# Reading a nanobody interface with a Knr4/Smi1-like protein

The starting design was a 117-residue nanobody against a Knr4/Smi1-like domain-containing protein from Acinetobacter sp. VT 511. Nothing was tested at the bench: every structure and binding outcome here was computed.

Target sequence: MGEGCTPETQQSIEDFEQKHNVKLPAAYRALLLEFGACNFGDPALYSVKELSWAYPDFLEVYREYEKEYELPADLQPFPIGGFGEGSMAILDQNSGKVLMLIHDAGETPLREIAVDFNELMTMLAESAIWVQEQMN

Starting nanobody: QVQLQESGGGLVQPGGSLRLSCAASGFTVSSYYMRWYRQAPGEEREFVAFIRAGDGTTNYADSVKGRFTISRDNGKNTLYLQMNSLKPEDTAVYFCVASIFTTPPSWGQGTQVTVSS

Folding the sequences together gives this model.
């Protein structure tokens, strides 16, 4: 479907985690170690290199959303990818859900995309198969 | 390509006003998160003002609230920073910054603002 993938190294992930004093969500970390971001669809997942700029940008923007919206108090978001239209996929480490942080939201800044990371990956894999079949 | 060009900086006395402009190309300013940052010599870059994609909700650093106004003109694809009641501590290079979650933030080259008597 896509091009060959380059798995992340344990060290590159640990370097990011130490620099930002954060832990990647376990399922996302496992995917990066086994396959790398390996993007075939929407959202496109962040590699560690992309997280280096995406994570700080997420923190700044999310702070502004917290000022404007009454976001769930127990939300523990981690940015995992970007949608082509400009919104972000975040993984809520408290619920395990994948949410869309809508970049040009009106009243509703968040939308549930998947019940967990595995469902998201299934959706992306199914989308990639569909695109390949249309090209055959 | 995303390109940003700031202008409007200069030397001004305390209490004076300046309006900074940031001409954008390669994207629509209303579709991106737009920000102003500033950097004084020997200091880290400091957030100044933010205007959100879409509805244009704004936010400001405490040090500039009530004195600075961020705005955009979608017809000219330009971001502005109106700076009133300027103080010597506002002296800095001011940067226009554009971001969206699919690409790294794009920074302009900056424009110098100097507030001195």
């Amino acid at each position: 479907m896509g091009e060959g993938c380059t798995p992340e190294t344990q060290q590159s992930i640990e370097d990011f985690e130490q620099k930002h004093n954060v832990k990647l969500p376990a399922a996302y970390r496992a995917l990066l170690l086994e396959f790398g971001a390996c993007n075939f669809g929407d959202p496109a997942l962040y590699s560690v290199k992309e997280l280096s700029w995406a994570y700080p940008d997420f923190l700044e923007v999310y702070r502004e959303y917290e000022k404007e919206y009454e976001l769930p108090a127990d939300l523990q978001p981690f940015p995992i990818g970007g949608f082509g239209e400009g919104s972000m996929a975040i993984l809520d480490q408290n619920s395990g859900k994948v949410l869309m942080l809508i970049h040009d939201a009106g009243e509703t800044p968040l939308r549930e995309i998947a019940v967990d990371f595995n469902e998201l990956m299934t959706m992306l894999a199914e989308s990639a198969i569909w695109v390949q079949e249309q090209m055959n | 390509q995303v390109q940003l060009q700031e202008s409007g900086g200069g030397l001004v006395q305390p209490g004076g006003s300046l309006r900074l402009s940031c001409a954008a190309s390669g994207f629509t300013v209303s579709s991106y998160y737009m920000r102003w940052y500033r950097q004084a010599p020997g200091e880290e870059r400091e957030f100044v003002a933010f205007i959100r994609a879409g509805d244009g909700t704004t936010n400001y650093a405490d040090s500039v609230k009530g004195r600075f106004t961020i705005s955009r003109d979608n017809g000219k694809n330009t971001l502005y920073l109106q700076m009133n009641s300027l103080k010597p501590e506002d002296t800095a290079v001011y940067f226009c910054v554009a971001s969206i979650f699919t690409t790294p933030p794009s920074w302009g080259q900056g424009t110098q603002v100097t507030v001195s008597s």

Residues are numbered sequentially along each chain, not by an antibody scheme.

The nanobody sat against an acidic helical stretch of the target. Binder residues R35, Y37 and S99 met the target's D57 and E60, while CDR2 lay along E64, Y65, E68 and Y69. In CDR3, F101 nestled among the target's V61, G86, S87, M88 and L101, and P104 and P105 rested on the target's W53.

Each design below was made from the best one so far, the incumbent, and compared with it.

## R35V and G54R

The predicted verdict on R35V with G54R was worse binding. R35, in CDR1, had formed salt bridges with the target's D57 and E60, which valine cannot do. G54, in CDR2, had only grazed the target's D104. The variant could not be placed reliably, so the lost charge pairing is only a plausible cause.

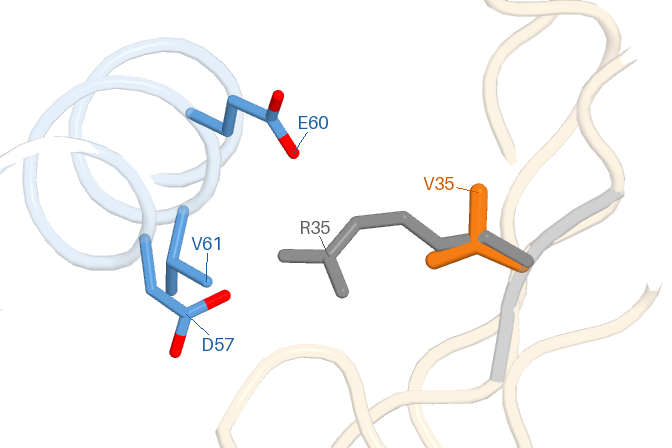
R35V overlaid on the earlier pose near target D57, E60 and V61, with the old side chain gray, the new one orange and target residues blue. Each close-up shows one of several predicted models, with close polar atoms joined by dashes; only those that persist from model to model count as bonds in the text.

## R35H and R52V

With R35H and R52V applied, binding was expected to fall. R52, in CDR2, had paired with the target's E68, leaned on Y65 and Y69, and hydrogen-bonded to Y69 and the A105 backbone. No dependable pose emerged, but neither valine nor a mostly neutral histidine offers arginine's reach and charge.

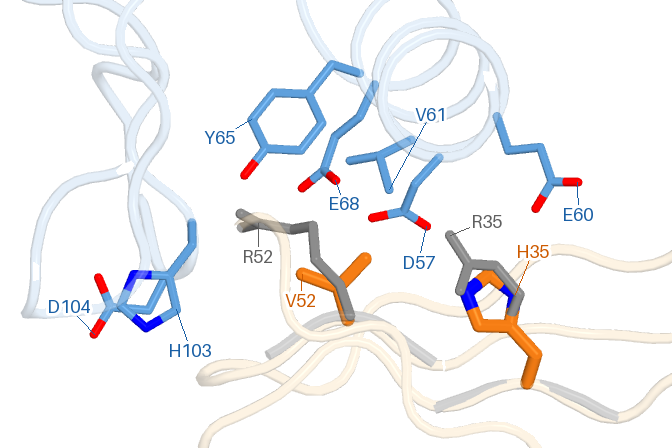
R35H and R52V overlaid on the earlier pose, with target residues including D57, E60, Y65 and E68.

## S31V and R35L

In the S31V and R35L variant, modelled recognition of the target was poorer. S31, in CDR1, had merely brushed the target's H103, so suspicion falls on position 35, where leucine would put a greasy group beside the target's D57 and E60. The new geometry was too uncertain to confirm this.

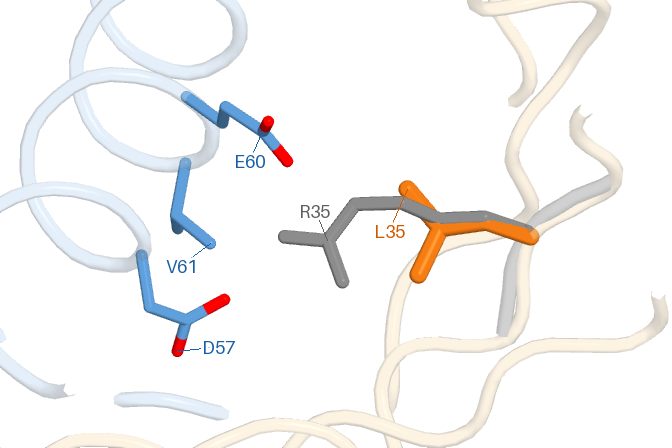
R35L superimposed on the earlier pose beside target D57, E60 and V61.

## F50Y and R52T

The computed verdict on F50Y with R52T was weaker binding. In CDR2, F50 had rested against the target's E64. Tyrosine keeps that ring, whereas threonine gives up the long, charged side chain that reached the target's E68. R52T seems the likelier culprit, though the mutations came together and the pose was unresolved.

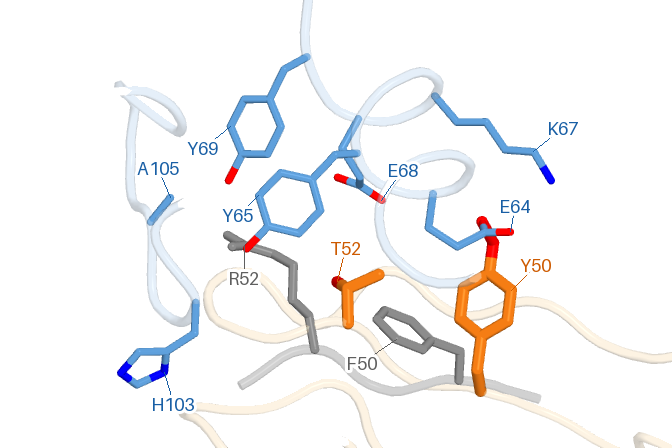
F50Y and R52T with nearby target residues, including E64, Y65, E68 and Y69.

## R35Y and T102L

With R35Y and T102L in place, predicted binding was reduced. Tyrosine cannot replace R35's attraction to the target's acids. In CDR3, T102 had sat against the target's G82, where a larger leucine might not fit. Without a trustworthy pose, either explanation remained open.

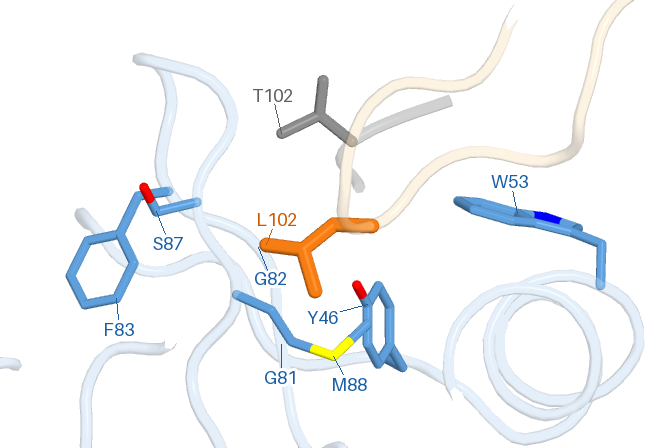
T102L overlaid on the earlier pose among target residues including Y46, W53, G82 and F83.

## S99Y and T102H

The S99Y and T102H variant was predicted to recognize the target less well. S99 had hydrogen-bonded to the target's D57, and T102 had touched its G82. Both small CDR3 side chains became rings, which may have crowded the interface, although no clear binding arrangement was found.

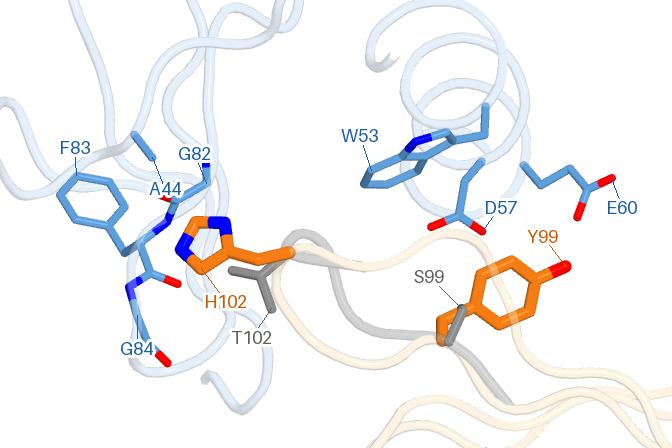
S99Y and T102H laid onto the earlier pose, with target residues including W53, D57, G82 and F83.

## T57H and T103F

For T57H with T103F, the prediction was that binding worsened. T57, in CDR2, had lain against the target's E68 and hydrogen-bonded to it, while T103 had skimmed the target's W53. Histidine may not reproduce threonine's short-range bond, but the variant's placement was too doubtful to tell.

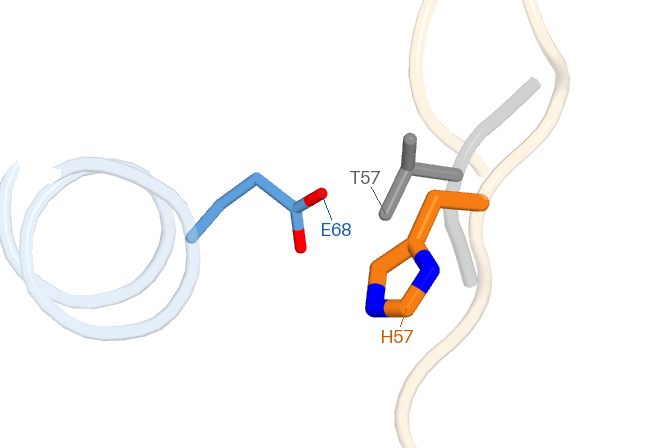
T57H beside target E68.

## T102S and T103S

With T102S and T103S applied, predicted binding was enhanced, and this design became the incumbent. Each mutation removed a methyl group and kept a hydroxyl. Position 102 traded its packing against the target's G82 for light contact with W53, F83, G84 and G86, and position 103 still grazed W53. Elsewhere, binder R52 stopped leaning on the target's Y69.

These contacts do not readily explain the gain. A slimmer CDR3 may have settled more comfortably, but neither mutation can be credited alone.

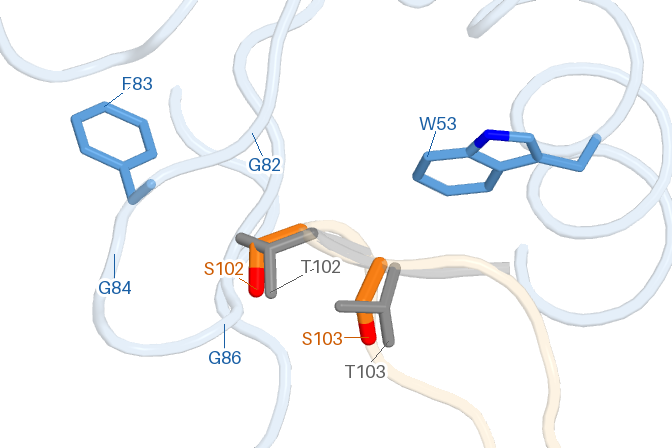
T102S and T103S with target W53, G82, F83, G84 and G86.

## G54K and P104W

In the G54K and P104W variant, computed recognition was far poorer. G54 had lain at the edge of the target's D104, and P104 against its W53. Glycine permits unusual backbone angles and proline restricts them, so either replacement could have reshaped a loop. No reliable complex was obtained.

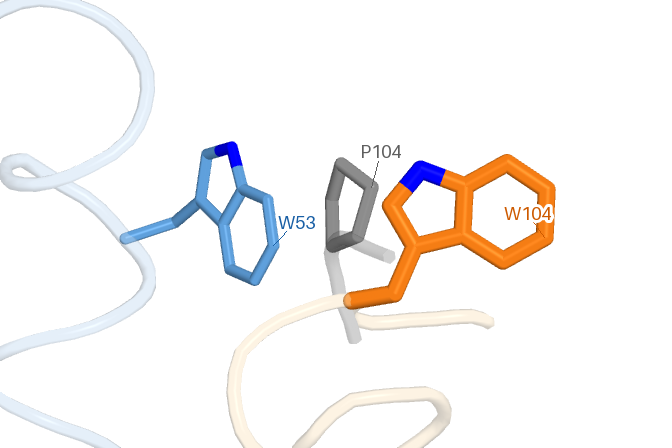
P104W overlaid on the earlier pose next to target W53.

## S31Q

The predicted verdict on S31Q was roughly steady binding, and the mutation was not carried forward. In the incumbent, S31 hydrogen-bonded to the target's H103 through its own backbone, and Q31 did the same. That probably explains why the side chain mattered so little.

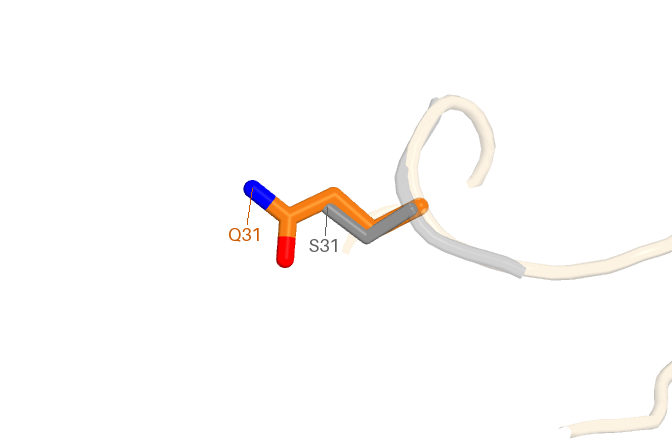
S31Q, with no target residue close enough to be drawn.

## S99H

With S99H alone, expected binding dropped sharply. Serine's hydroxyl had bonded to the target's D57, and the histidine variant could not be positioned with confidence. Histidine can form hydrogen bonds too, so size or geometry was the likelier problem, a reading that also fits the earlier design containing S99Y.

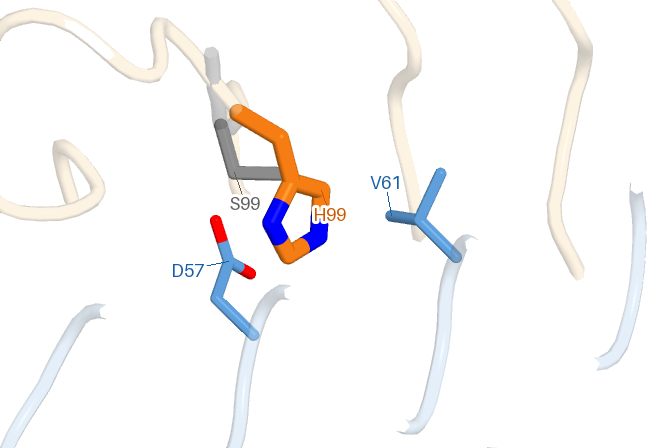
S99H beside target D57 and V61.

## R52M and P104F

The R52M and P104F variant showed much poorer predicted recognition. Methionine is long, but cannot replace R52's salt bridge to the target's E68 or its hydrogen bonds to Y65, Y69 and the A105 backbone. Phenylalanine, meanwhile, removed a rigid proline beside the target's W53. The pose was uncertain, and both changes may have contributed.

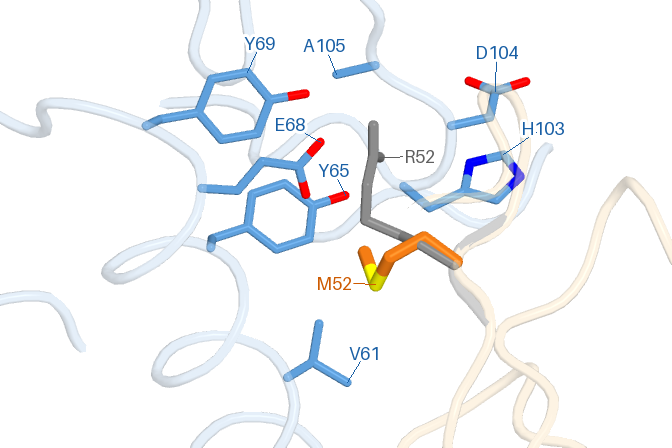
R52M superimposed on the earlier pose, with target residues including Y65, E68, Y69 and A105.

## T57E and F101Q

For T57E with F101Q, the computed verdict was far worse binding. T57E put a negative charge where threonine had bonded to the target's E68. F101Q put a polar amide in place of a ring surrounded by the target's V61, G86, S87, M88, L101 and H103. Repulsion and lost hydrophobic packing are both plausible, with no firm pose to separate them.

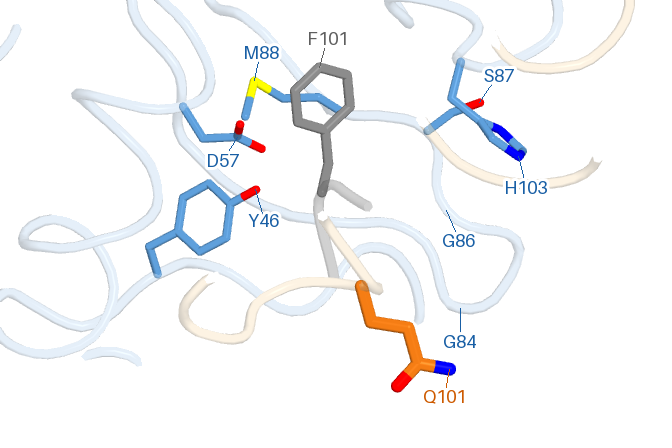
F101Q overlaid on the earlier pose among target residues including Y46, G86, M88 and H103.

## Y33F

With Y33F applied, modelled binding improved, and the mutation joined both serines in the incumbent. This CDR1 tyrosine had packed against the target's V61, Y65 and H103, hydrogen-bonding to Y65 and the H103 backbone. Phenylalanine kept only the V61 and H103 packing, while binder R52 regained its packing against the target's Y69.

Losing hydrogen bonds can evidently be favorable in a prediction. A partly buried hydroxyl must shed water, and its bonds here may not have repaid that cost.

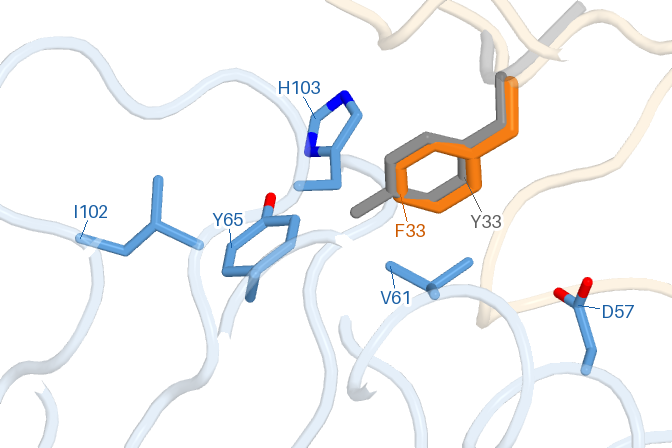
Y33F with target residues including V61, Y65 and H103.

## D55S and S103R

In the D55S and S103R variant, predicted recognition was far better, making it the new incumbent. D55, in CDR2, had held a negative charge close to the target's E68, and serine replaced that repulsion with a hydrogen bond. R103, like the serine before it, only brushed the target's W53. Binder R52 again lost its packing against the target's Y69.

Relief at E68 is the most visible explanation, but arginine's charge could also suit this acidic target, and neither mutation was tried alone.

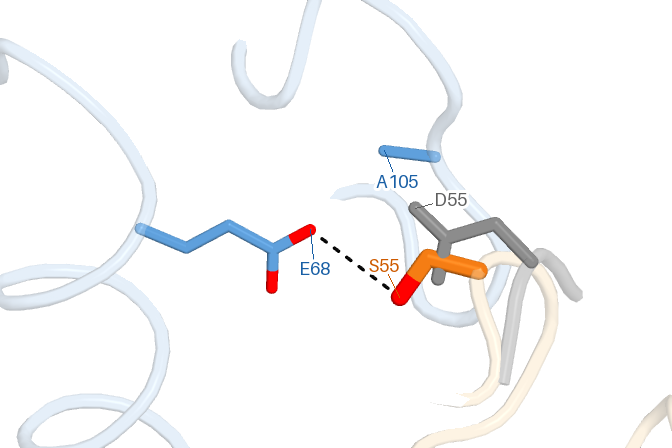
D55S near target E68 and A105.

## S55H and P104L

The modelled verdict on S55H with P104L was much weaker binding. Yet H55 still hydrogen-bonded to the target's E68, and L104 lay against the target's W53 and reached E50 as well. The contacts do not explain the loss. Added bulk at position 55 or a floppier CDR3 might have been responsible.

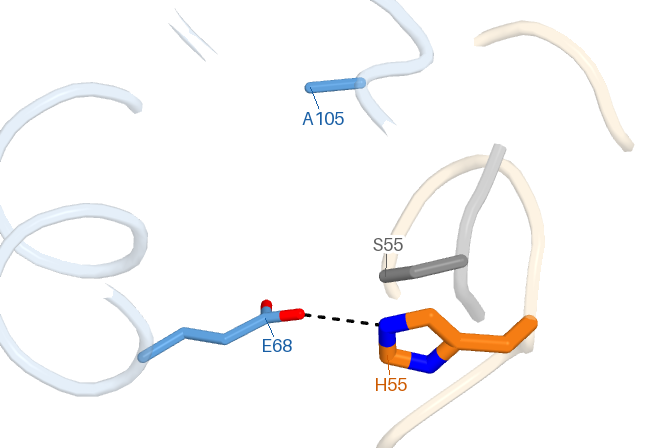
S55H near target E68 and A105.

## R35N and R52F

With R35N and R52F in place, binding was predicted to fall steeply. These neutral side chains removed the charges that had paired with the target's D57, E60 and E68. No convincing pose remained, as with every earlier design that replaced either arginine.

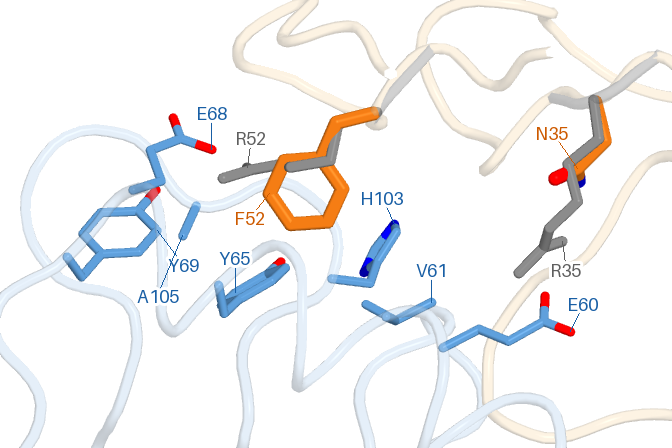
R35N and R52F laid onto the earlier pose, with target residues including E60, Y65, E68 and Y69.

## R52D and F101Y

In the R52D and F101Y variant, computed recognition was far poorer. Aspartate reversed the charge facing the target's E68, and tyrosine added a hydroxyl to the ring lodged by the target's M88 and L101. The charge reversal looks damaging, but with no settled pose or separate test, the effect of F101Y stayed unknown.

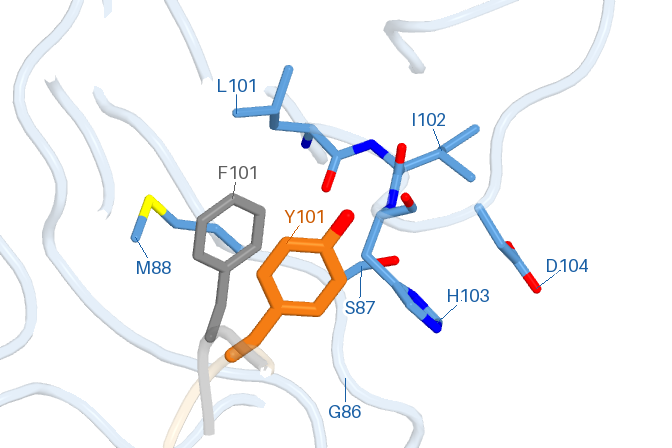
F101Y overlaid on the earlier pose among target residues including G86, M88, L101 and H103.

## The best design and what the target favors

The best design carried Y33F, D55S, T102S and T103R, the last by way of serine. Its predicted binding was far better than the start's, and its interface was modelled with confidence. In that complex, binder S102 hydrogen-bonded to the backbone of the target's F83.

Final nanobody: QVQLQESGGGLVQPGGSLRLSCAASGFTVSSYFMRWYRQAPGEEREFVAFIRAGSGTTNYADSVKGRFTISRDNGKNTLYLQMNSLKPEDTAVYFCVASIFSRPPSWGQGTQVTVSS

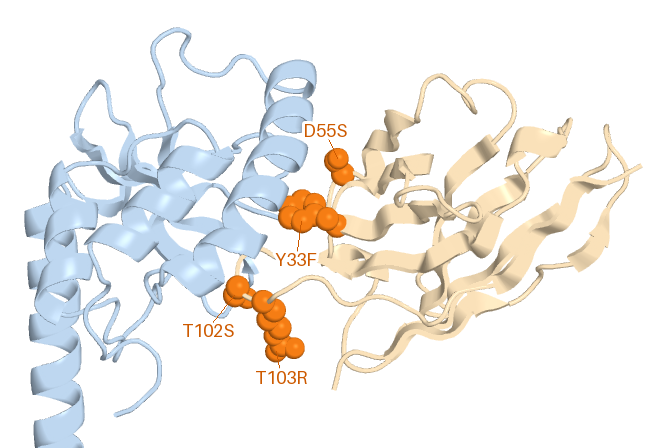
The whole final complex, with the target pale blue, the binder pale orange and side chains that differ from the start as orange spheres.

The predictions favor a binder that complements the target's acidic helical face. That means arginine at 35 for the target's D57 and E60, and at 52 for its E68, although both were only ever replaced alongside another mutation. Small, neutral hydrogen-bonders fill in around them, with S55 and T57 facing the target's E68 and S99 facing its D57. Binder Y37 and N59 also bonded to this face but were never varied.

Beside the target's V61 and H103, the predictions favor phenylalanine at binder position 33, and the best design kept another at 101. They also favor a compact CDR3, with a small residue at 102 and proline at 104 against the target's W53. Binder positions 31 and 103 appeared more permissive.

The changes to avoid, on this computed evidence, are losing the arginine at 35 or 52, placing an acid near the target's E68, and putting bulk at 99. With less certainty, the predictions also argue against making F101 more polar or exchanging P104 for a larger hydrophobic residue.